Designing a minibinder against a YlxR family protein

The target is a YlxR family protein from Propionibacteriaceae.

Target sequence: MTTRPQRTCVGCRHVDDPANMARYVLVDGVVVADPTGHAQGRGAHVHVDDECWKRAVSGGFARSFRARVVVRSACQERLSAR

Starting binder sequence: QQFRPPFEAFAREAGRSPEELARMSLRELERVMRRAAERMSQDPALPGEAEFLRQFLPDEEGMRLFYRMLRRSAQ

Folding the sequences together gives this model.
Amino acid sequence: MTTRPQRTCVGCRHVDDPANMARYVLVDGVVVADPTGHAQGRGAHVHVDDECWKRAVSGGFARSFRARVVVRSACQERLSAR
Amino acid sequence: QQFRPPFEAFAREAGRSPEELARMSLRELERVMRRAAERMSQDPALPGEAEFLRQFLPDEEGMRLFYRMLRRSAQ
Repeated sequence: MTTRPQRTCVGCRHVDDPANMARYVLVDGVVVADPTGHAQGRGAHVHVDDECWKRAVSGGFARSFRARVVVRSACQERLSAR
Repeated sequence: QQFRPPFEAFAREAGRSPEELARMSLRELERVMRRAAERMSQDPALPGEAEFLRQFLPDEEGMRLFYRMLRRSAQ
């Protein structure tokens, strides 16, 4: 049985369909949103949800990327419906 | 010589080669990005591309980051 990939939200740590999440990559220590799904690099996925976003910013991104991260002001508002 | 997917769509919309884009000043690149994002937002086949570009605008820190990404993608 071939199943669609599942992803763990770095905010809440639950597994879910990546269609319910937004993808981010890390570039030079900066969290960069990837609404295309094709940006190069390891992806971190976060549910489109305020609580998941808060948890991602407060530690989830850093754990997932195994690095300290910067979240820019322009990125403080999570990607909308995607 | 060629870009990876998110930068390929940008280059095509801009009508510029990867070499041309990688050699632009930040000011020129910003203008090109704004125009491309506007035009791409009108294309239903490219729903994420405009959003990808806009996250780096209008902030100089974002522009410098985009420029580094662009140059790395071209090589």

Every structure and every effect on binding described here is a computer prediction, not a measurement.

Q: In the binder's fifth helix, Leu65 rests against target Val27 and Val30, and Arg72 forms a salt bridge with target Asp28. What happens with Leu65Arg and Arg72Lys together?

A: Predicted binding is far weaker than for the starting design, and the variant cannot be placed reliably on the target. Lysine keeps the positive charge at position 72, so the likelier problem is a charged arginine facing two nonpolar valines, though this variant does not separate the replacements.

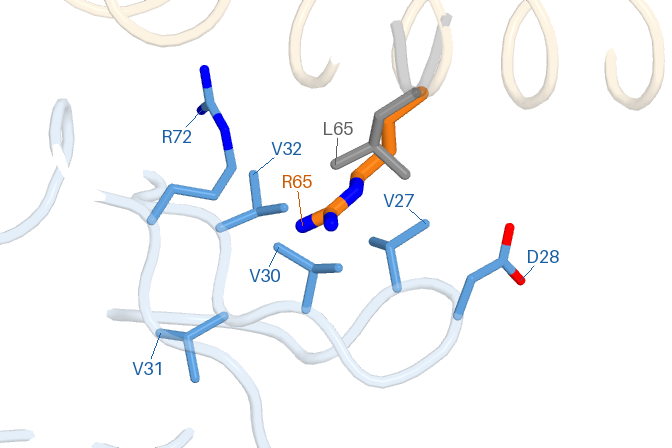
Leu65Arg overlaid on the earlier pose, with the old side chain in gray, the new one in orange and target residues, including Val27, Asp28 and Val30, in blue. Only one of the repeated predictions is pictured each time, with dashes for its possible hydrogen bonds; the text goes by what most predictions agree on, which may be fewer bonds.

Q: Binder Phe56, in the fourth helix, lies against target Val32. What does Phe56Asn do?

A: It makes predicted affinity much lower, and no dependable model of the complex emerges. A small polar amide is probably a poor substitute for an aromatic ring covering a valine.

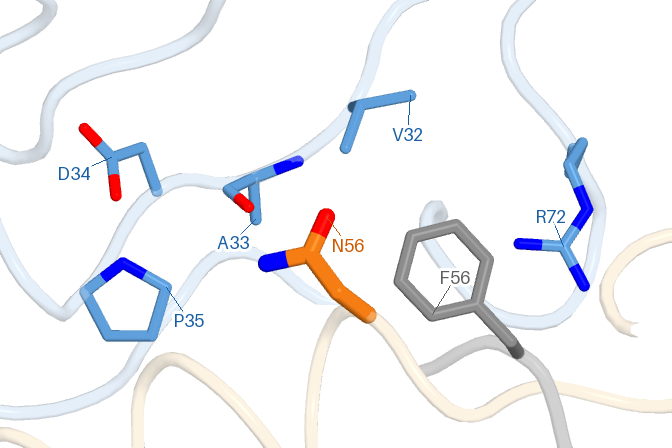
Phe56Asn overlaid on the earlier pose, near target Val32, Ala33 and Pro35.

Q: Suppose the binder takes Leu65Glu and Arg72Met, changing the leucine on target Val27 and Val30 and the arginine paired with target Asp28. How does it fare?

A: Predicted binding is much weaker, with the binder's placement left uncertain. Glutamate would bring a charge to a nonpolar patch, and methionine cannot form a salt bridge. Either could contribute.

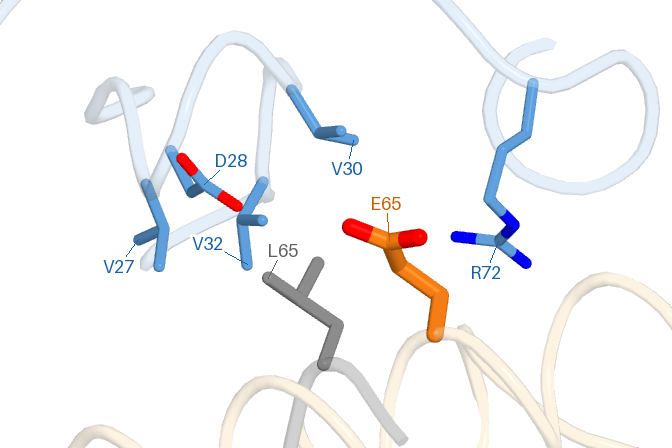
Leu65Glu, with target Val27, Asp28, Val30 and Val32.

Q: Glu51, in the binder's fourth helix, touches target Pro35 and forms a salt bridge with target Arg82. What if Glu51Asp is combined with Leu65Lys, at the contact with target Val27 and Val30?

A: The variant has far lower predicted affinity and no trustworthy bound arrangement. The shorter aspartate may fall short of its partners, but suspicion also rests on binder position 65, since every variant with a charge there has fared badly.

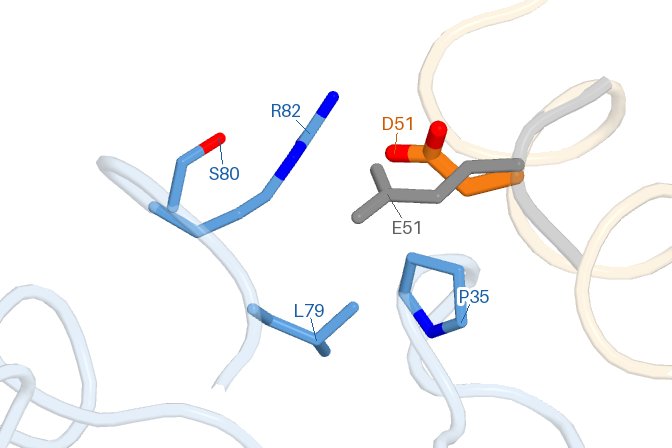
Glu51Asp overlaid on the earlier pose, near target Pro35 and Arg82.

Q: Along the binder's fourth helix, Glu49 contacts target Thr36 and Phe56 contacts target Val32. What comes of Glu49Thr with Phe56Met?

A: Predicted binding is again far weaker, so the starting design remains the best design so far. The modelled complex is too uncertain to reveal new contacts. Methionine is nonpolar but may lack the flat, rigid shape this spot needs, although the threonine could also be responsible.

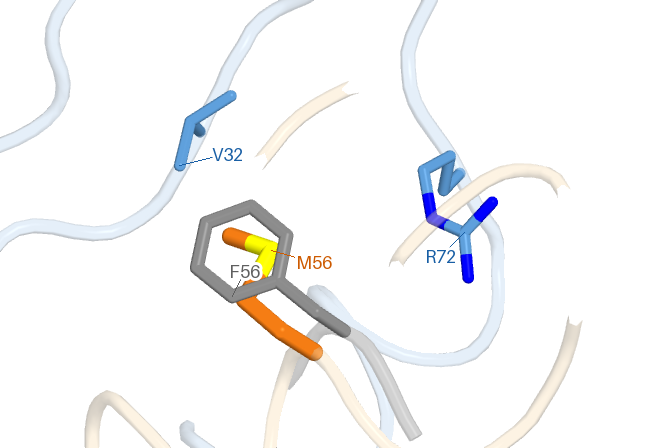
Phe56Met, with target Val32 and Arg72.

Q: Pro5, in the binder's first helix, sits against target His38. What is the effect of Pro5Glu?

A: Predicted affinity is higher, and this variant becomes the best design so far. Glu5 still lies against target His38 and now hydrogen bonds to it, which proline's side chain cannot do. Binder Gln2 also gains contact with target Gln40. The benefit plausibly comes from adding a polar bond while preserving the packing.

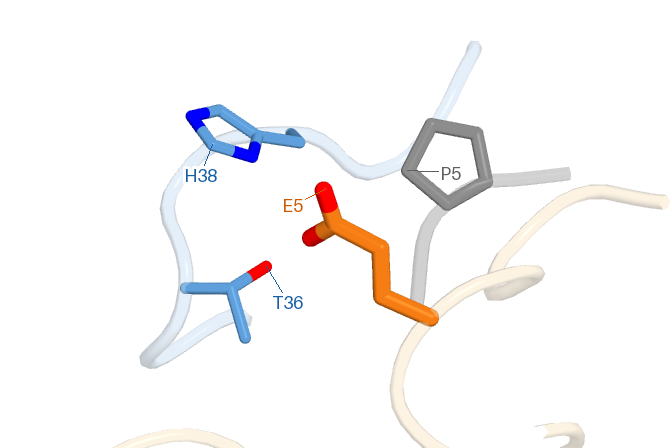
Pro5Glu, with target Thr36 and His38.

Q: With Glu5 in place, Phe3 in the binder's opening loop nestles among target Val25, Val27, Val32, Asp34 and Ala39. How does Phe3Ser compare?

A: Predicted binding is weaker. Ser3 makes no lasting contact with the target, and binder Gln2 loses its hydrogen bonds and packing with target Gln40. Binder Arg4 and Pro6 pick up contacts around target His38, but these apparently cannot make up for a ring filling a largely nonpolar patch.

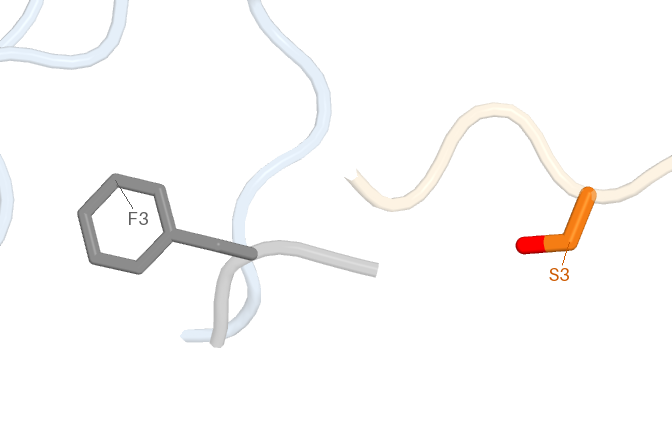
Phe3Ser, with the earlier binder overlaid on the new pose and no target residue near enough to show.

Q: Binder Pro6, in the first helix, only grazes target Thr36. Binder Glu51 now lies against target Pro35 and Arg78, forming a salt bridge with the latter. What follows from Pro6Glu and Glu51Ala together?

A: The pair gives stronger predicted binding, and both join Glu5 in the best design so far. Glu6 packs against target Thr36 and hydrogen bonds to it, despite the nearby negative charge of target Asp34. Ala51 keeps the Pro35 contact without the salt bridge. Binder Gln2 loses packing and a backbone hydrogen bond with target Gln40, and binder Phe3 slips off target Val27. The new bond to Thr36 may outweigh these losses, or alanine may steady its helix, but neither replacement can be credited alone.

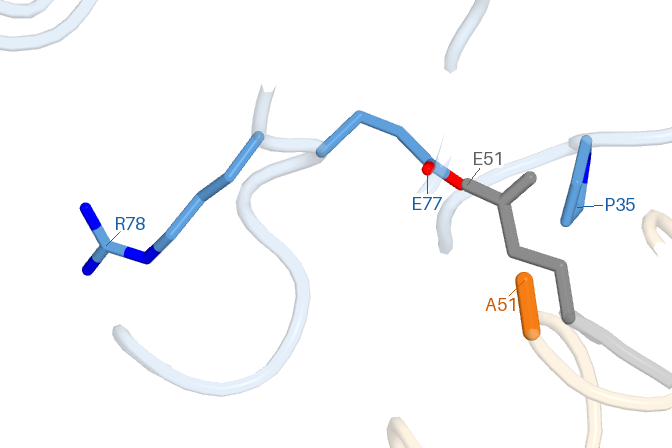
Glu51Ala, with target Pro35, Glu77 and Arg78.

Q: Binder Glu6 bonds to target Thr36 close to target Asp34, while binder Arg72 pairs with target Asp28. What do Glu6Lys and Arg72Met do?

A: They lower predicted affinity. Lys6 keeps the hydrogen bond and packing with Thr36 and removes the like-charge pairing, but Met72 hardly reaches Asp28, and binder Glu5 loses its hydrogen bond to target His38. The missing salt bridge and hydrogen bond probably cost more than any relief from repulsion.

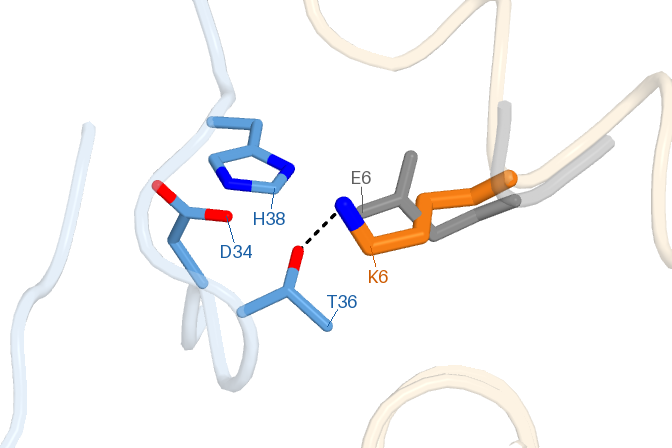
Glu6Lys, with target Asp34, Thr36 and His38.

Q: Tyr67, in the binder's fifth helix, has no persistent contact with the target. What about Tyr67Gln?

A: Predicted affinity is about the same, and the replacement is not kept. Gln67 does not engage the target either, which probably explains the tolerance.

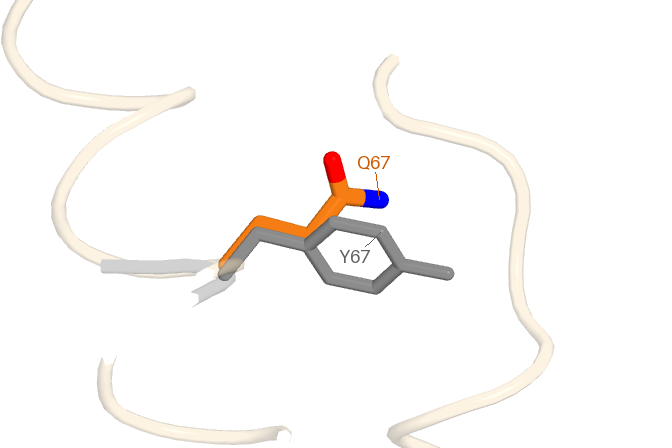
Tyr67Gln, with no target residue close enough to draw.

Q: Binder Phe7, in the first helix, also lacks a steady partner on the target. How does Phe7Leu turn out?

A: There is little change in predicted binding, so Phe7 stays. Leu7 likewise makes no regular contact, suggesting that this ring matters much less to the interface than that of nearby binder Phe3.

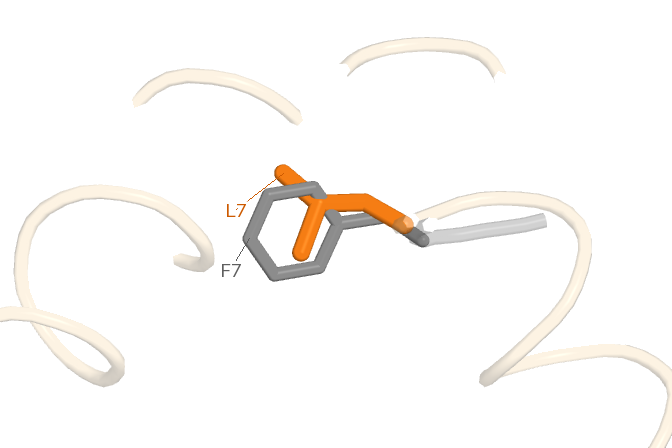
Phe7Leu, with no target residue in drawing range.

Q: Binder Glu6 packs against and bonds to target Thr36, whereas Arg54 in the binder's fourth helix holds no stable target contact. What results from Glu6Asp with Arg54Gln?

A: Predicted affinity is essentially unchanged, and neither replacement is carried forward. Asp6 retains the hydrogen bond and remains near target Asp34, but loses the packing on Thr36. Gln54 finds no steady partner, while binder Gln2 gains hydrogen bonds to the backbone of target Leu26 and Gln40. The hydrogen bond may be what counts at position 6, or the gains and losses may cancel.

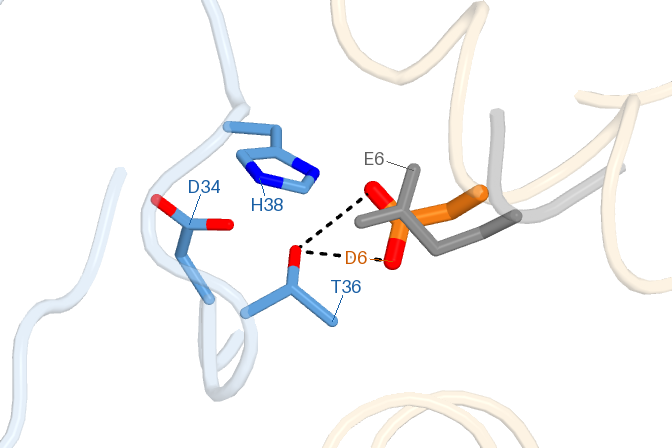
Glu6Asp, with target Asp34, Thr36 and His38.

Q: In the best design so far, binder Leu65 leans on target Val30. What happens with Leu65Ala alone?

A: Predicted binding becomes weaker. Ala65 makes no sustained target contact, and the salt bridge between binder Arg68 and target Asp28 disappears. Alanine is nonpolar and suits a helix, so the loss suggests that leucine's reach matters, perhaps also for positioning its neighbours.

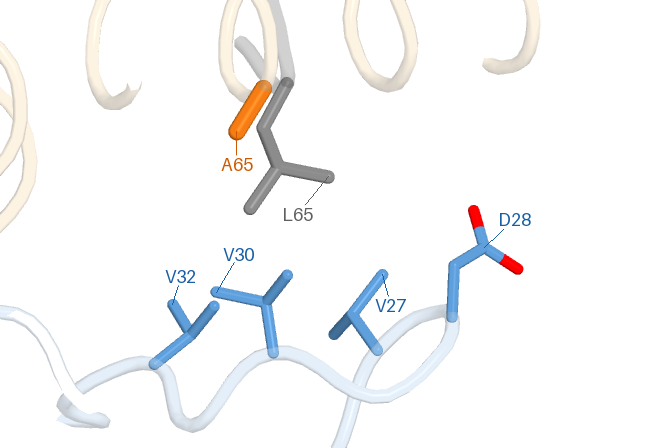
Leu65Ala, with target Val27, Asp28, Val30 and Val32.

Q: Binder Phe3 now touches target Val25, Val32, Asp34 and Ala39, and binder Phe56 shares Val32 with it. What is the result of Phe3Asp plus Phe56Trp?

A: Much lower predicted affinity results, and the binder has no convincing position on the target. Aspartate would put a negative charge among valines and beside target Asp34, while tryptophan may be too bulky for its site. Their separate effects are unknown.

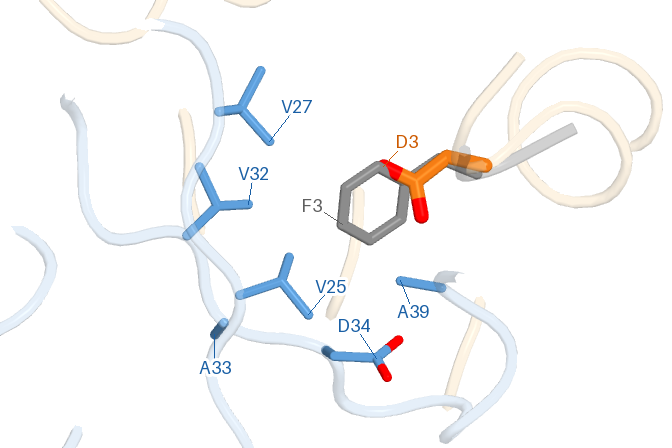
Phe3Asp, with target Val25, Val32, Asp34 and Ala39.

Q: Phe52, in the binder's fourth helix, lies against target Pro35. How does Phe52Leu fare?

A: Predicted binding is far weaker. Leu52 still touches Pro35, so the contacts alone do not explain the drop. One possibility is that an aromatic face stacks on the proline ring in a way that branched leucine cannot.

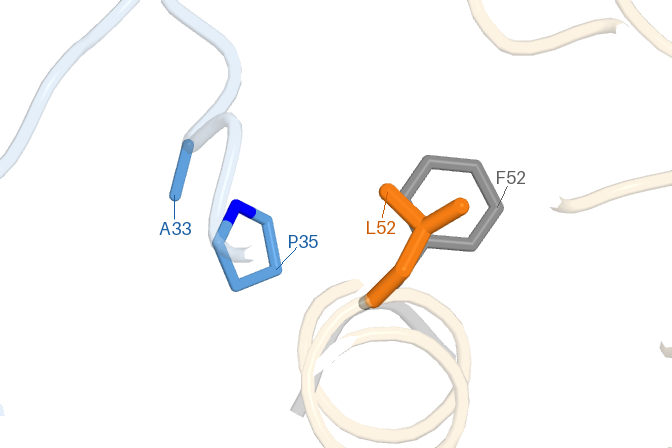
Phe52Leu, with target Ala33 and Pro35.

Q: What does Leu65His do, replacing the binder leucine that rests on target Val30?

A: Predicted affinity is much lower. His65 loses the Val30 contact and merely brushes the target's Arg68. A polar ring seems ill suited to this valine patch, in keeping with the variants that carried a charge here.

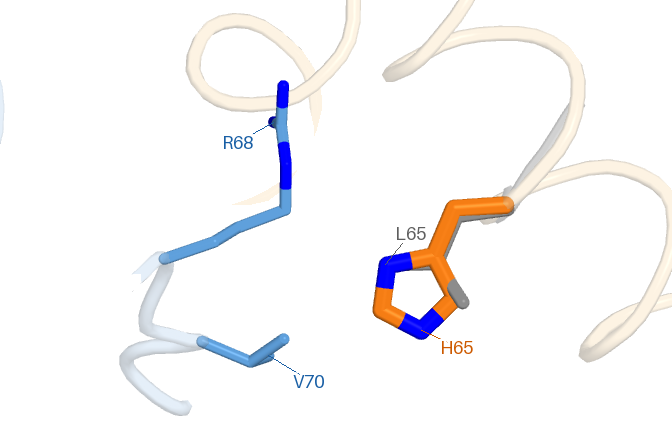
Leu65His, with the earlier binder overlaid on the new pose, near target Arg68 and Val70.

The best design overall carries Pro5Glu, Pro6Glu and Glu51Ala. Its predicted binding is far stronger than that of the starting design, and its interface is modelled with confidence.

Final binder sequence: QQFREEFEAFAREAGRSPEELARMSLRELERVMRRAAERMSQDPALPGEAAFLRQFLPDEEGMRLFYRMLRRSAQ

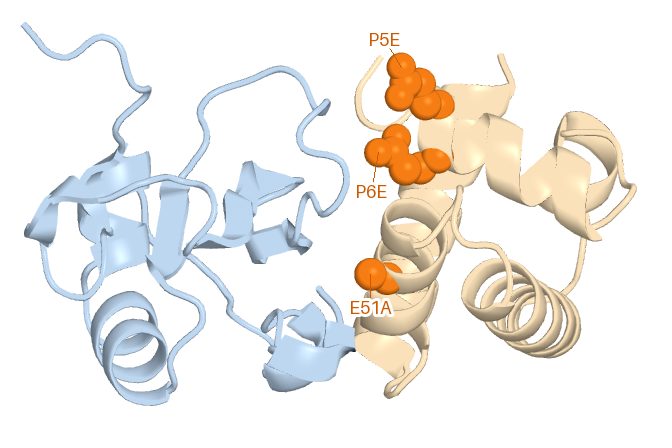
The whole final complex, with the target in pale blue, the binder in pale orange and the side chains from Pro5Glu, Pro6Glu and Glu51Ala as orange spheres.

The predictions favor a binder that covers the target's strand valines and Pro35 with sizeable nonpolar side chains. Binder Phe3 sits among target Val25, Val32 and Ala39, Phe52 on target Pro35, Phe56 on target Val32 and Leu65 on target Val30. Single replacements at each of these binder positions weaken predicted binding. Binder Met69 covers target Val27, though its contribution is untested.

Around this core, the predictions favor polar partners. Glutamate at binder position 5 hydrogen bonds to target His38, and glutamate or aspartate at position 6 bonds to target Thr36, in designs where alanine suffices at position 51. The final model also has binder Arg68 and Arg72 paired with target Asp28, binder Asp59 paired with target Arg72, and binder Gln55 bonded to the backbone of target Ala33, although no variant isolates their value.

The predictions argue against small, polar or charged side chains in the nonpolar core, against treating leucine as equivalent to phenylalanine at binder position 52, and, more tentatively, against giving up the salt bridges to target Asp28. Binder positions 7, 54 and 67 make no steady contact with the target, and the variants that alter them leave predicted affinity about where it is.